The target is the ABC-type transport auxiliary lipoprotein component domain-containing protein from Belnapia.

Target sequence: MIDRRMLLAGLVLAGCASAEPELYRMVAVPGAARSGAPGLIELRRVGVPAYLDRSQIIRAVADSRLVTLGARWGEPFSDMLTRVLAEDLMLRLPGTTVFTETGALRGEAGLILETEIQRFEAGPGPAVTLLAQLALRPPGGATRAARVLRFETPLAEPGLPALVQAMSATLGQLADAVAALAAGR

Starting nanobody, numbered, like the target, sequentially along the chain: QVQLVESGGGLVQAGDSLRLSCAASGRTSSFNFMGWFRQALGKEREFVAVIIWINGFTYYTDSVKGRFTISRDNAKNTVYLQMNSLKPEDTAVYYCARGEVDEGSPVLSVSGYAYWGQGTQVTVSS

Predicted structure:
């Protein structure tokens, strides 16, 4: 009689959920170093459109058709992009600290970076497309520079690892453009 | 090729409003931005406002924020600049401009824009 409660607990544990989805993250990639940027840059949270504001990794299969790929990002997409872009920028801007609004560190930033993603996915062809806007401004001041950017990165091969690697490389191209602006004023 | 034709300029008094129009014709890319620049006598052409085609996002120079509004009518291929609370310092030739998105198109400077209208005069008397 008492052993039935133990058996039910064992059955619950043995009846674990189906296989967990694969988790991916983007990673920072090296790029050309530049000098002349301010010592401290604030990176505002990267804005993303609603169709990218999800945990499922997607691709386009036609101009107006998206599919999920059965895997997930390991963190909210906007938070991941913000963290990886900050890391990419610090790799390109030796002597600059890039901080985000969620960090514990505060300082008087020399520039504020604002980034808005409009498109960032693979497909329909064998490439990742990134379409983004960026703006740099001094704290409390007018926008000093703004850019609209479009990058395409070929997929090295089919599959999620190559897709995620291409997305990381493409975000690195955005970071190259941001670093050039921050260094050139 | 793209052709841009401005209209709506004129002489007004301080505090008045004007609406500039810029009709675009010719083949267009789906990735573009359109803006307004102005040139006062003896000065260089300066950025006023821009609208980004794909998402409608806008930038303004500080001196016009809250007074000027840029907008677009996609069906007419036309960009507008609504200019409210006009000041004598807004007196200039106003130019419509269009740029194509590439790997780092500057939207706040003349160098980002490949196509330009002929200009329309706006004169604001005190």
């Amino acid at each position: 009689m008492i052993d039935r409660r133990m058996l039910l607990a064992g059955l619950v544990l043995a009846g674990c959920a189906s296989a967990e989805p694969e988790l991916y993250r983007m990673v920072a990639v090296p790029g050309a170093a530049r000098s002349g940027a301010p010592g401290l840059i604030e990176l505002r949270r990267v804005g993303v459109p609603a169709y990218l504001d999800r945990s499922q990794i997607i691709r386009a299969v036609a101009d107006s058709r998206l599919v999920t790929l059965g895997a997930r990002w390991g963190e909210p997409f906007s938070d991941m992009l913000t963290r990886v872009l900050a890391e990419d920028l610090m790799l390109r801007l030796p002597g600059t600290t890039v901080f985000t609004e969620t960090g514990a560190l505060r300082g008087e930033a020399g520039l504020i970076l604002e980034t808005e993603i409009q498109r960032f996915e693979a497909g329909p062809g064998p490439a990742v497309t990134l379409l983004a806007q960026l703006a740099l401004r001094p704290p409390g001041g007018a926008t000093r520079a703004a850019r609209v950017l479009r990058f395409e990165t070929p997929l090295a091969e089919p599959g999620l690892p190559a897709l995620v690697q291409a997305m990381s490389a493409t975000l690195g191209q955005l970071a190259d453009a941001v670093a050039a602006l921050a260094a050139g004023r | 090729q793209v052709q841009l034709v401005e209209s709506g300029g004129g002489l007004v008094q301080a505090g008045d409003s004007l609406r500039l129009s810029c009709a675009a014709s010719g083949r267009t890319s789906s990735f573009n931005f359109m803006g307004w620049f102005r040139q006062a006598l003896g000065k260089e052409r300066e950025f006023v406002a821009v609208i980004i085609w794909i998402n409608g996002f806008t930038y303004y120079t500080d001196s016009v924020k809250g007074r000027f509004t840029i907008s677009r009518d996609n069906a007419k291929n036309t960009v507008y600049l609504q200019m409210n609370s006009l000041k004598p310092e807004d007196t200039a030739v106003y130019y419509c401009a269009r740029g194509e998105v590439d790997e780092g198109s500057p939207v706040l400077s003349v160098s980002g824009y490949a196509y330009w209208g002929q200009g329309t005069q706006v004169t604001v008397s005190s």

The structures and outcomes below were all computed, not measured: whether a mutation raised, lowered or preserved binding was judged by calculation.

The first step tried L108H in CDR3, the nanobody's third binding loop. It fell far behind the baseline in the prediction, so L108 stayed. In the baseline, the binder's L108 lay against two small nonpolar residues of the target, A145 and A146. The model could not place H108 with any confidence. A likely reason is polarity: histidine is more polar than leucine and suits a pair of alanines less well.

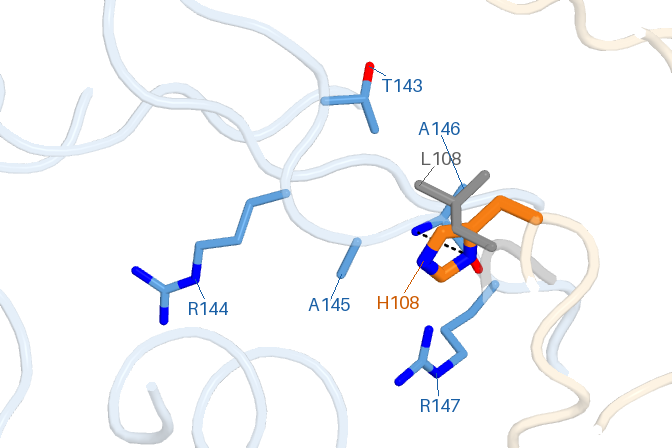
Close-up of L108H, with the old side chain in gray, the new one in orange and the target's T143, R144, A145, A146 and R147 in blue. Throughout, dashed lines are the polar contacts of just the one model drawn; a bond that most other predictions lack is treated as absent in the text.

Next came D102S + P106S, both in CDR3. The pair scored below the baseline, and neither mutation was kept. Before the change, the backbone of the binder's D102 shared a hydrogen bond with the backbone of the target's R150, while P106 rested against the target's R147. Neither serine could be placed reliably in the model. Serine at 106 offered R147 neither proline's bulk nor a charge, which may have contributed, but the step could not show which mutation did the harm.

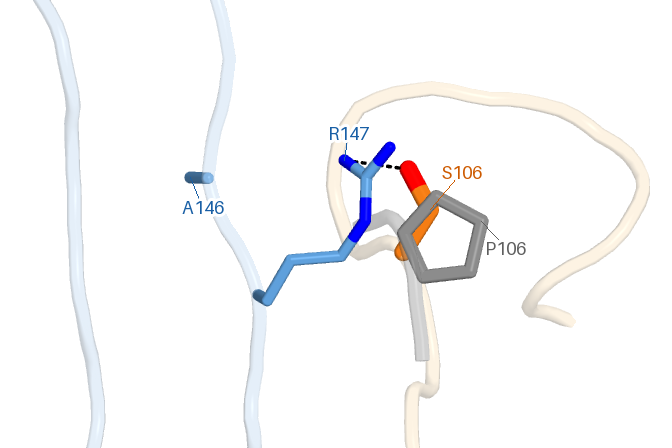
Close-up of P106S, showing the target's A146 and R147.

The third step paired F31Y in CDR1 with G104D in CDR3. It came out ahead in the prediction, and both mutations entered the baseline. The binder's F31 had touched the target's L131 and R150; Y31 kept only L131. At 104, glycine had made only slight contact with the target, whereas D104 formed a salt bridge with R147 and lay against L149. The backbone of the binder's E103 also gained a hydrogen bond with that of R150. In exchange, I52 lost V148, I54 lost L131 and N55 lost its packing against Q118. The opposite charges of D104 and R147 are a plausible source of the predicted gain, though F31Y was not tested separately.

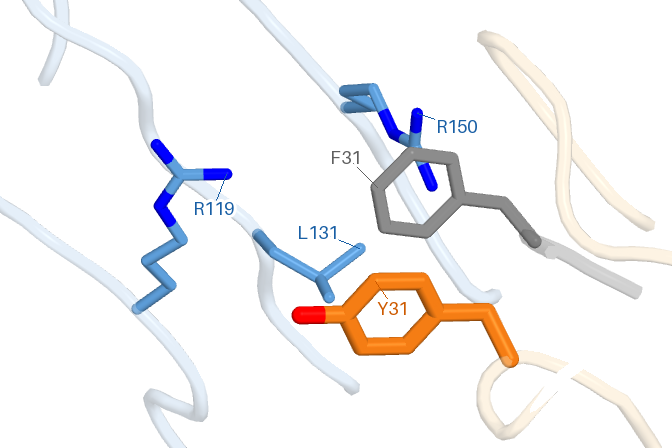
Close-up of F31Y, showing the target's R119, L131 and R150.

F57Y, in CDR2, was then tried alone. Predicted affinity was essentially unchanged, and the baseline kept F57. The phenylalanine had been in contact with the target's E116; the tyrosine lost that contact and only grazed Q133. Tyrosine is phenylalanine plus a hydroxyl group, and neither form seemed to contribute much here, so a small change in polarity probably had little to act on.

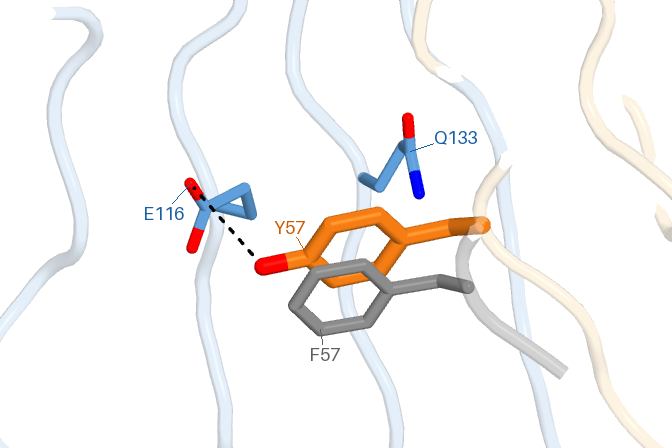
Close-up of F57Y, showing the target's E116 and Q133.

Two CDR3 mutations followed together, V101A + P106D. Predicted affinity was higher than the baseline's, and both were carried forward. The smaller A101 still met the target's V148. D106 stayed against R147, as the proline had, and added a salt bridge to it. Elsewhere, the binder's F33 and I52 gained contact with V148, and N55 with Q118. There were losses too: D62 left A142, E103 gave up its backbone hydrogen bond with R150, and D104 no longer formed its salt bridge with R147. The negative charge facing R147 thus moved from 104 to 106, and aspartate's pairing with that arginine may explain part of the gain, although the two mutations were not separated.

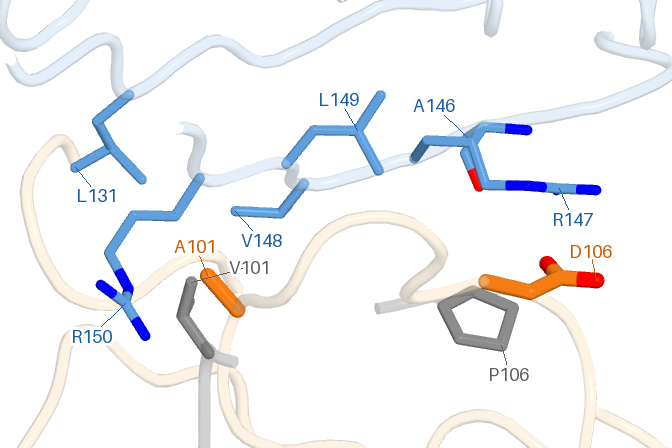
Close-up of V101A + P106D, showing the target's L131, A146, R147, V148, L149 and R150.

A101V + D104S was tested against this new baseline. The prediction showed no meaningful difference, so A101 and D104 remained. V101 reached more of the target than alanine did, touching L149 and R150 as well as V148. S104 made the same faint contacts with R147 and L149 as D104 had. Meanwhile, the binder's F33 lost V148 and I54 lost Q118. The larger valine's extra contacts may have been offset by those losses.

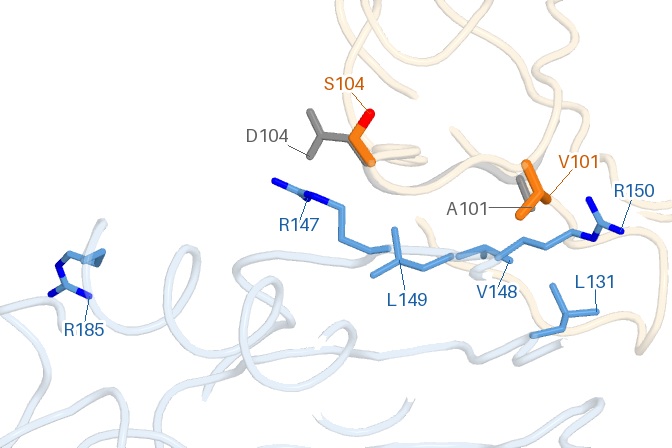
Close-up of A101V + D104S, showing the target's L131, R147, V148, L149, R150 and R185.

The next mutation was S105G, on its own. It scored above the baseline and became part of it. The binder's S105 had bonded to V148 of the target twice, once from backbone to backbone and once from its side chain to the target's backbone. G105 kept only the backbone-to-backbone bond. The backbone of D104 gained a hydrogen bond to R147, while N55 lost its packing against Q118. The contact list does not make the predicted gain obvious; one possibility is that glycine, having no side chain, let the loop settle more easily.

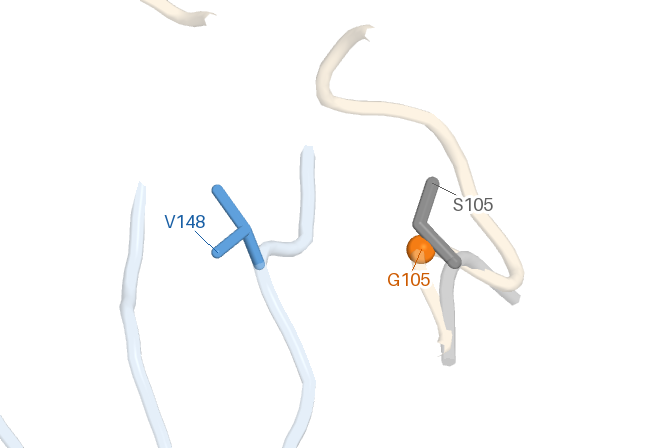
Close-up of S105G, showing the target's V148.

I54R + L108H brought histidine back at 108 alongside a change in CDR2. The prediction put the pair far behind, and the baseline was unchanged. The binder's I54 had rested against the target's Q118, and L108 against A145 and A146. Neither replacement could be placed with confidence. Because L108H had also done very poorly alone on an earlier baseline, the mismatch of a polar ring with the alanines probably contributed; the share due to I54R remained unknown.

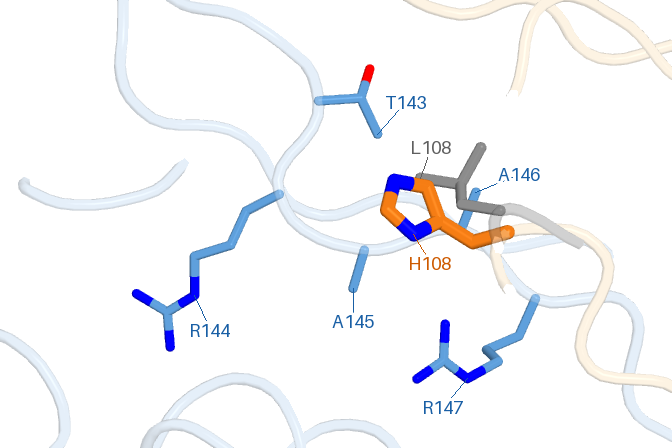
Close-up of L108H, showing the target's T143, R144, A145, A146 and R147.

G105P + D106K altered two neighbors in CDR3. There was a large predicted loss, and both were rejected. G105 had held a backbone-to-backbone hydrogen bond with the target's V148, and D106 had both touched R147 and formed a salt bridge with it. The model gave no dependable position for either new residue. Lysine would have set a positive charge near a positive arginine, a likely source of repulsion, but the proline may have done damage as well.

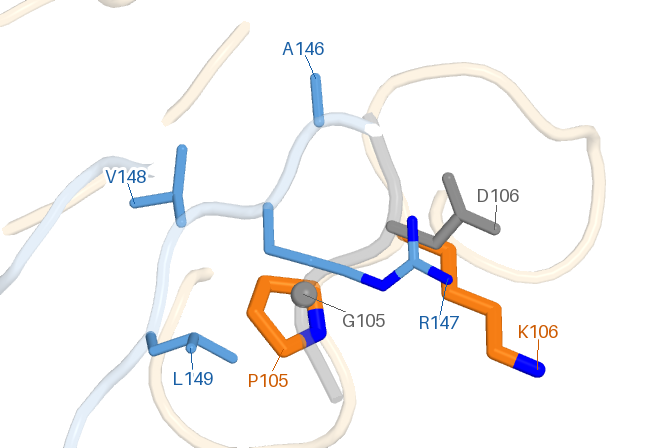
Close-up of G105P + D106K, with the variant laid onto the earlier design's pose and the target's A146, R147, V148 and L149 shown.

D102R was a single mutation. It came out behind in the prediction, and D102 stayed. The backbone hydrogen bond between binder residue 102 and the target's R150 survived, and the binder's V107 gained contact with R147. However, D104 lost its backbone hydrogen bond to R147. Since the bond at 102 itself was intact, the side chain is the likelier problem: arginine brought another positive charge to a region where the target already had R147 and R150.

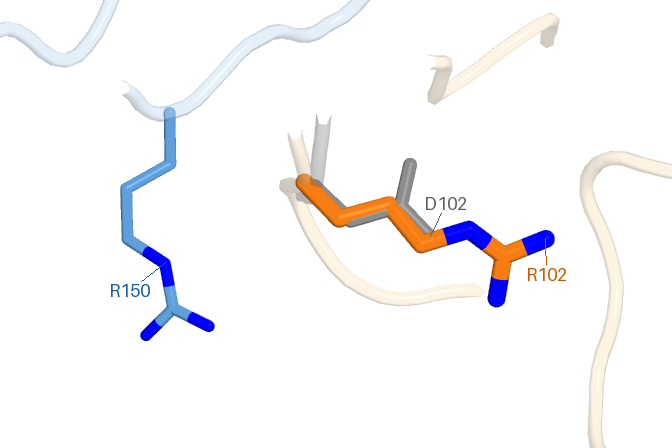
Close-up of D102R, showing the target's R150.

I54L + D106G came next. The pair ranked far below the baseline and was dropped. L54 kept the contact that I54 had made with the target's Q118. At 106 the change was greater: the salt bridge with R147 disappeared, leaving G106 only a slight brush with A146 and R147. The binder's Y59 also lost A135. Removing the negative charge opposite R147 is the more visible explanation, though I54L was not cleared by this result.

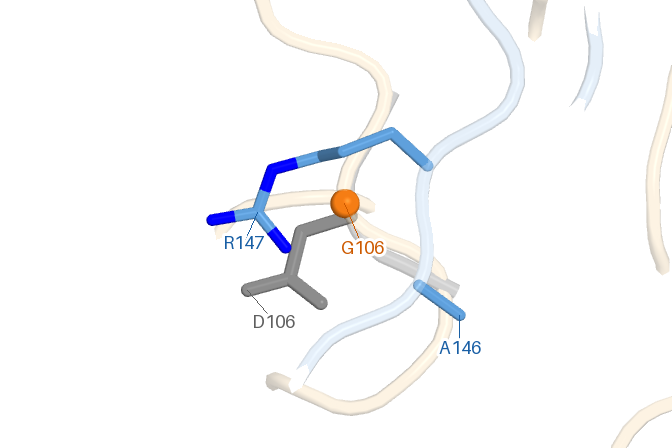
Close-up of D106G, showing the target's A146 and R147.

Both mutations in I52Y + Y59F lay in CDR2. Predicted affinity was lower, and the baseline stood. Y52 touched the target's Q133 and V148, exactly as I52 had. F59 likewise kept all three of Y59's contacts, with A135, T143 and A146. The listed contacts therefore do not explain the loss, and the step could not say which mutation caused it.

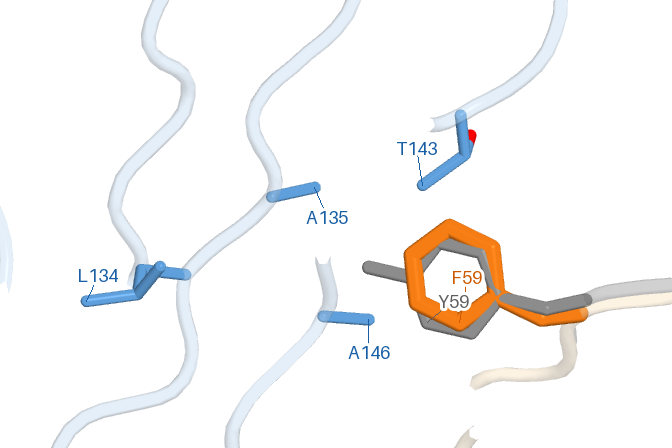
Close-up of Y59F, showing the target's L134, A135, T143 and A146.

L108I then tested a close relative of leucine. It too scored below the baseline, and L108 was retained. Where the leucine had covered both A145 and A146 of the target, I108 met only A145. Isoleucine is as nonpolar as leucine and the same size, so the difference in branching, rather than polarity, probably cost the second contact.

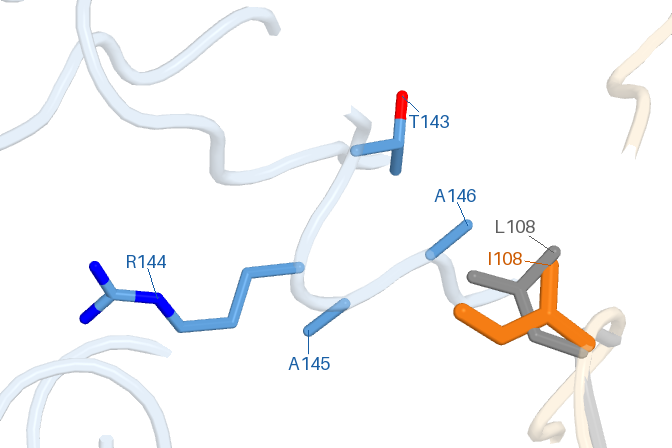
Close-up of L108I, showing the target's T143, R144, A145 and A146.

A101R + D104N changed two more CDR3 positions. The prediction placed the pair far behind, and neither was adopted. The binder's A101 had sat against the target's V148; R101 found no lasting contact. N104 did better, lying against L149 while its side chain formed a hydrogen bond to the backbone of R150. Yet D104's backbone bond to R147 was gone, as were D102's backbone bond with R150 and E103's contact with F151. F57 gained E116. A long, charged arginine probably suited the place of a small nonpolar residue poorly, though the pair was not split.

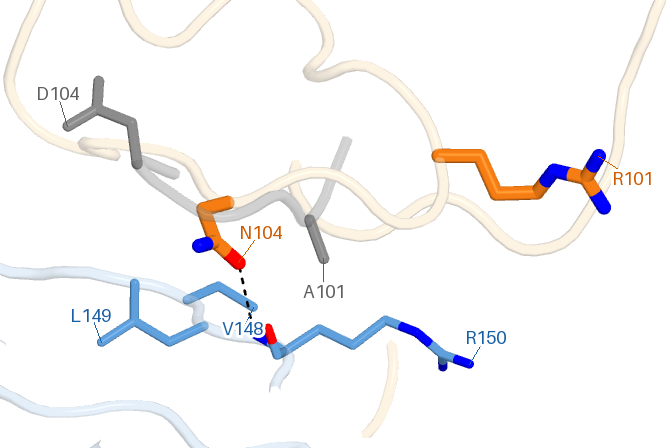
Close-up of A101R + D104N, with the old binder laid onto the new pose and the target's V148, L149 and R150 shown.

Y59R + E103D was tried next. It brought a large predicted loss, and the baseline held. The binder's Y59 had been firmly against the target's A135, T143 and A146; R59 made only thin contact with the same three. E103 had touched F151, but the shorter D103 kept no steady contact. New contacts from N55 to Q118 and from F57 to E116 did not rescue the score. Arginine lacks tyrosine's aromatic ring, which may be why its hold was weaker, but either mutation could have driven the result.

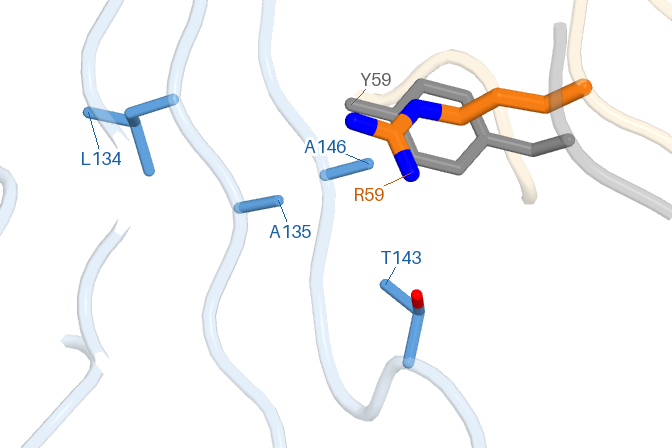
Close-up of Y59R, showing the target's L134, A135, T143 and A146.

N55Y + Y59M returned to CDR2. The pair was predicted to bind less well than the baseline and was set aside. The binder's N55 had formed a hydrogen bond to the target's Q133; Y55 lost it and made only slight contact with Q118. M59 kept T143 and A146 but not A135. Asparagine's small polar side chain probably suited Q133 better than a bulky ring did, though the change at 59 may have mattered as much.

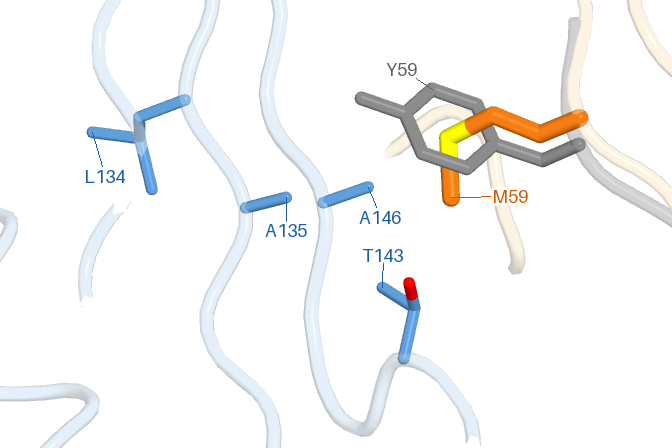
Close-up of Y59M, showing the target's L134, A135, T143 and A146.

D102S + E103K changed two adjacent CDR3 residues. It came out ahead in the prediction, and both joined the baseline. The backbone of the binder's S102 kept its hydrogen bond with that of the target's R150 and gained another with that of V148. K103 remained against F151, as E103 had. Serine's smaller side chain may have made the added backbone bond easier to form, but the two mutations were not separated. D102S had earlier been part of a losing pair, with P106S and on a different baseline, so its effect may depend on its surroundings.

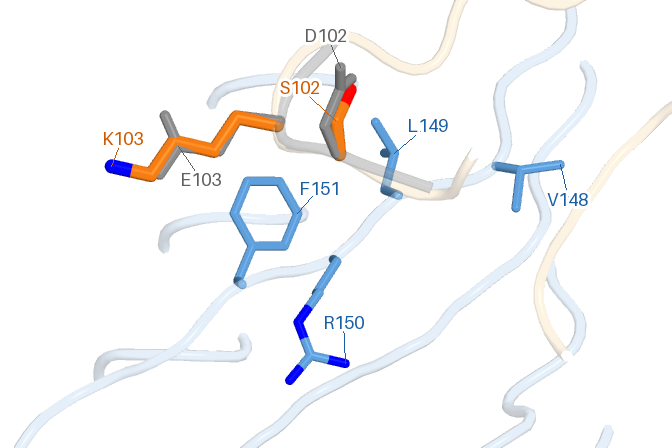
Close-up of D102S + E103K, showing the target's V148, L149, R150 and F151.

This last baseline was the best design overall, and its predicted affinity was far higher than the starting nanobody's. It carried F31Y, V101A, D102S, E103K, G104D, S105G and P106D.

Best design: QVQLVESGGGLVQAGDSLRLSCAASGRTSSYNFMGWFRQALGKEREFVAVIIWINGFTYYTDSVKGRFTISRDNAKNTVYLQMNSLKPEDTAVYYCARGEASKDGDVLSVSGYAYWGQGTQVTVSS

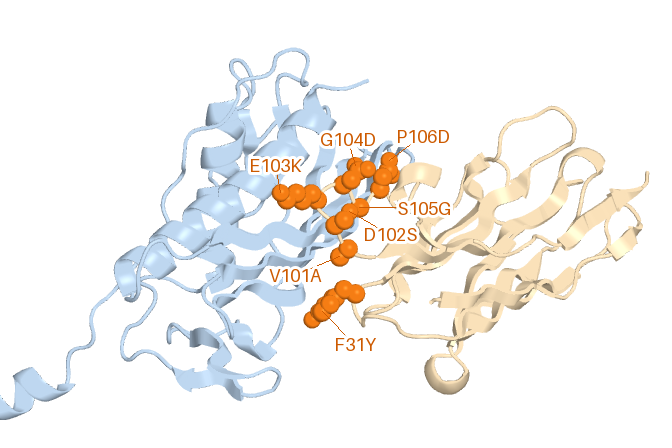
The whole complex, with the target in pale blue, the binder in pale orange and the side chains that differ from the start as orange spheres.

Taken together, the predictions favored a CDR3 that bonded through its backbone to the target's strand around A146, V148 and R150, with side chains matched to each neighbor. The clearest position was 108, which wanted leucine against A145 and A146: histidine and isoleucine each lost when tried alone. Position 105 favored glycine, also tested alone. Position 106 favored aspartate facing R147; serine, lysine and glycine there all appeared in losing pairs, so their individual costs remain uncertain.

At 101, a small nonpolar residue suited V148, with alanine and valine about equal in the setting tested. At 102, the backbone made the contacts; arginine was unfavorable alone, while serine was accepted beside K103. Position 103 needed enough length to reach F151, which both glutamate and lysine had. Position 104 looked more tolerant, since serine replaced aspartate in a pair that changed little.

In CDR2, the predictions favored keeping I52 and I54 as nonpolar contacts, N55 for its hydrogen bond to Q133, and Y59 against A135, T143 and A146. Every replacement at these four positions lost, but always in a pair, so this advice is less certain. Position 57 accepted phenylalanine or tyrosine, and an aromatic residue at 31 served against L131.

The main thing to avoid was added positive charge near R147 and R150, as D102R showed alone and D106K suggested in company. K103, beside F151, showed that this caution depended on position. Polar or reshaped substitutes for L108 were the other clear hazard.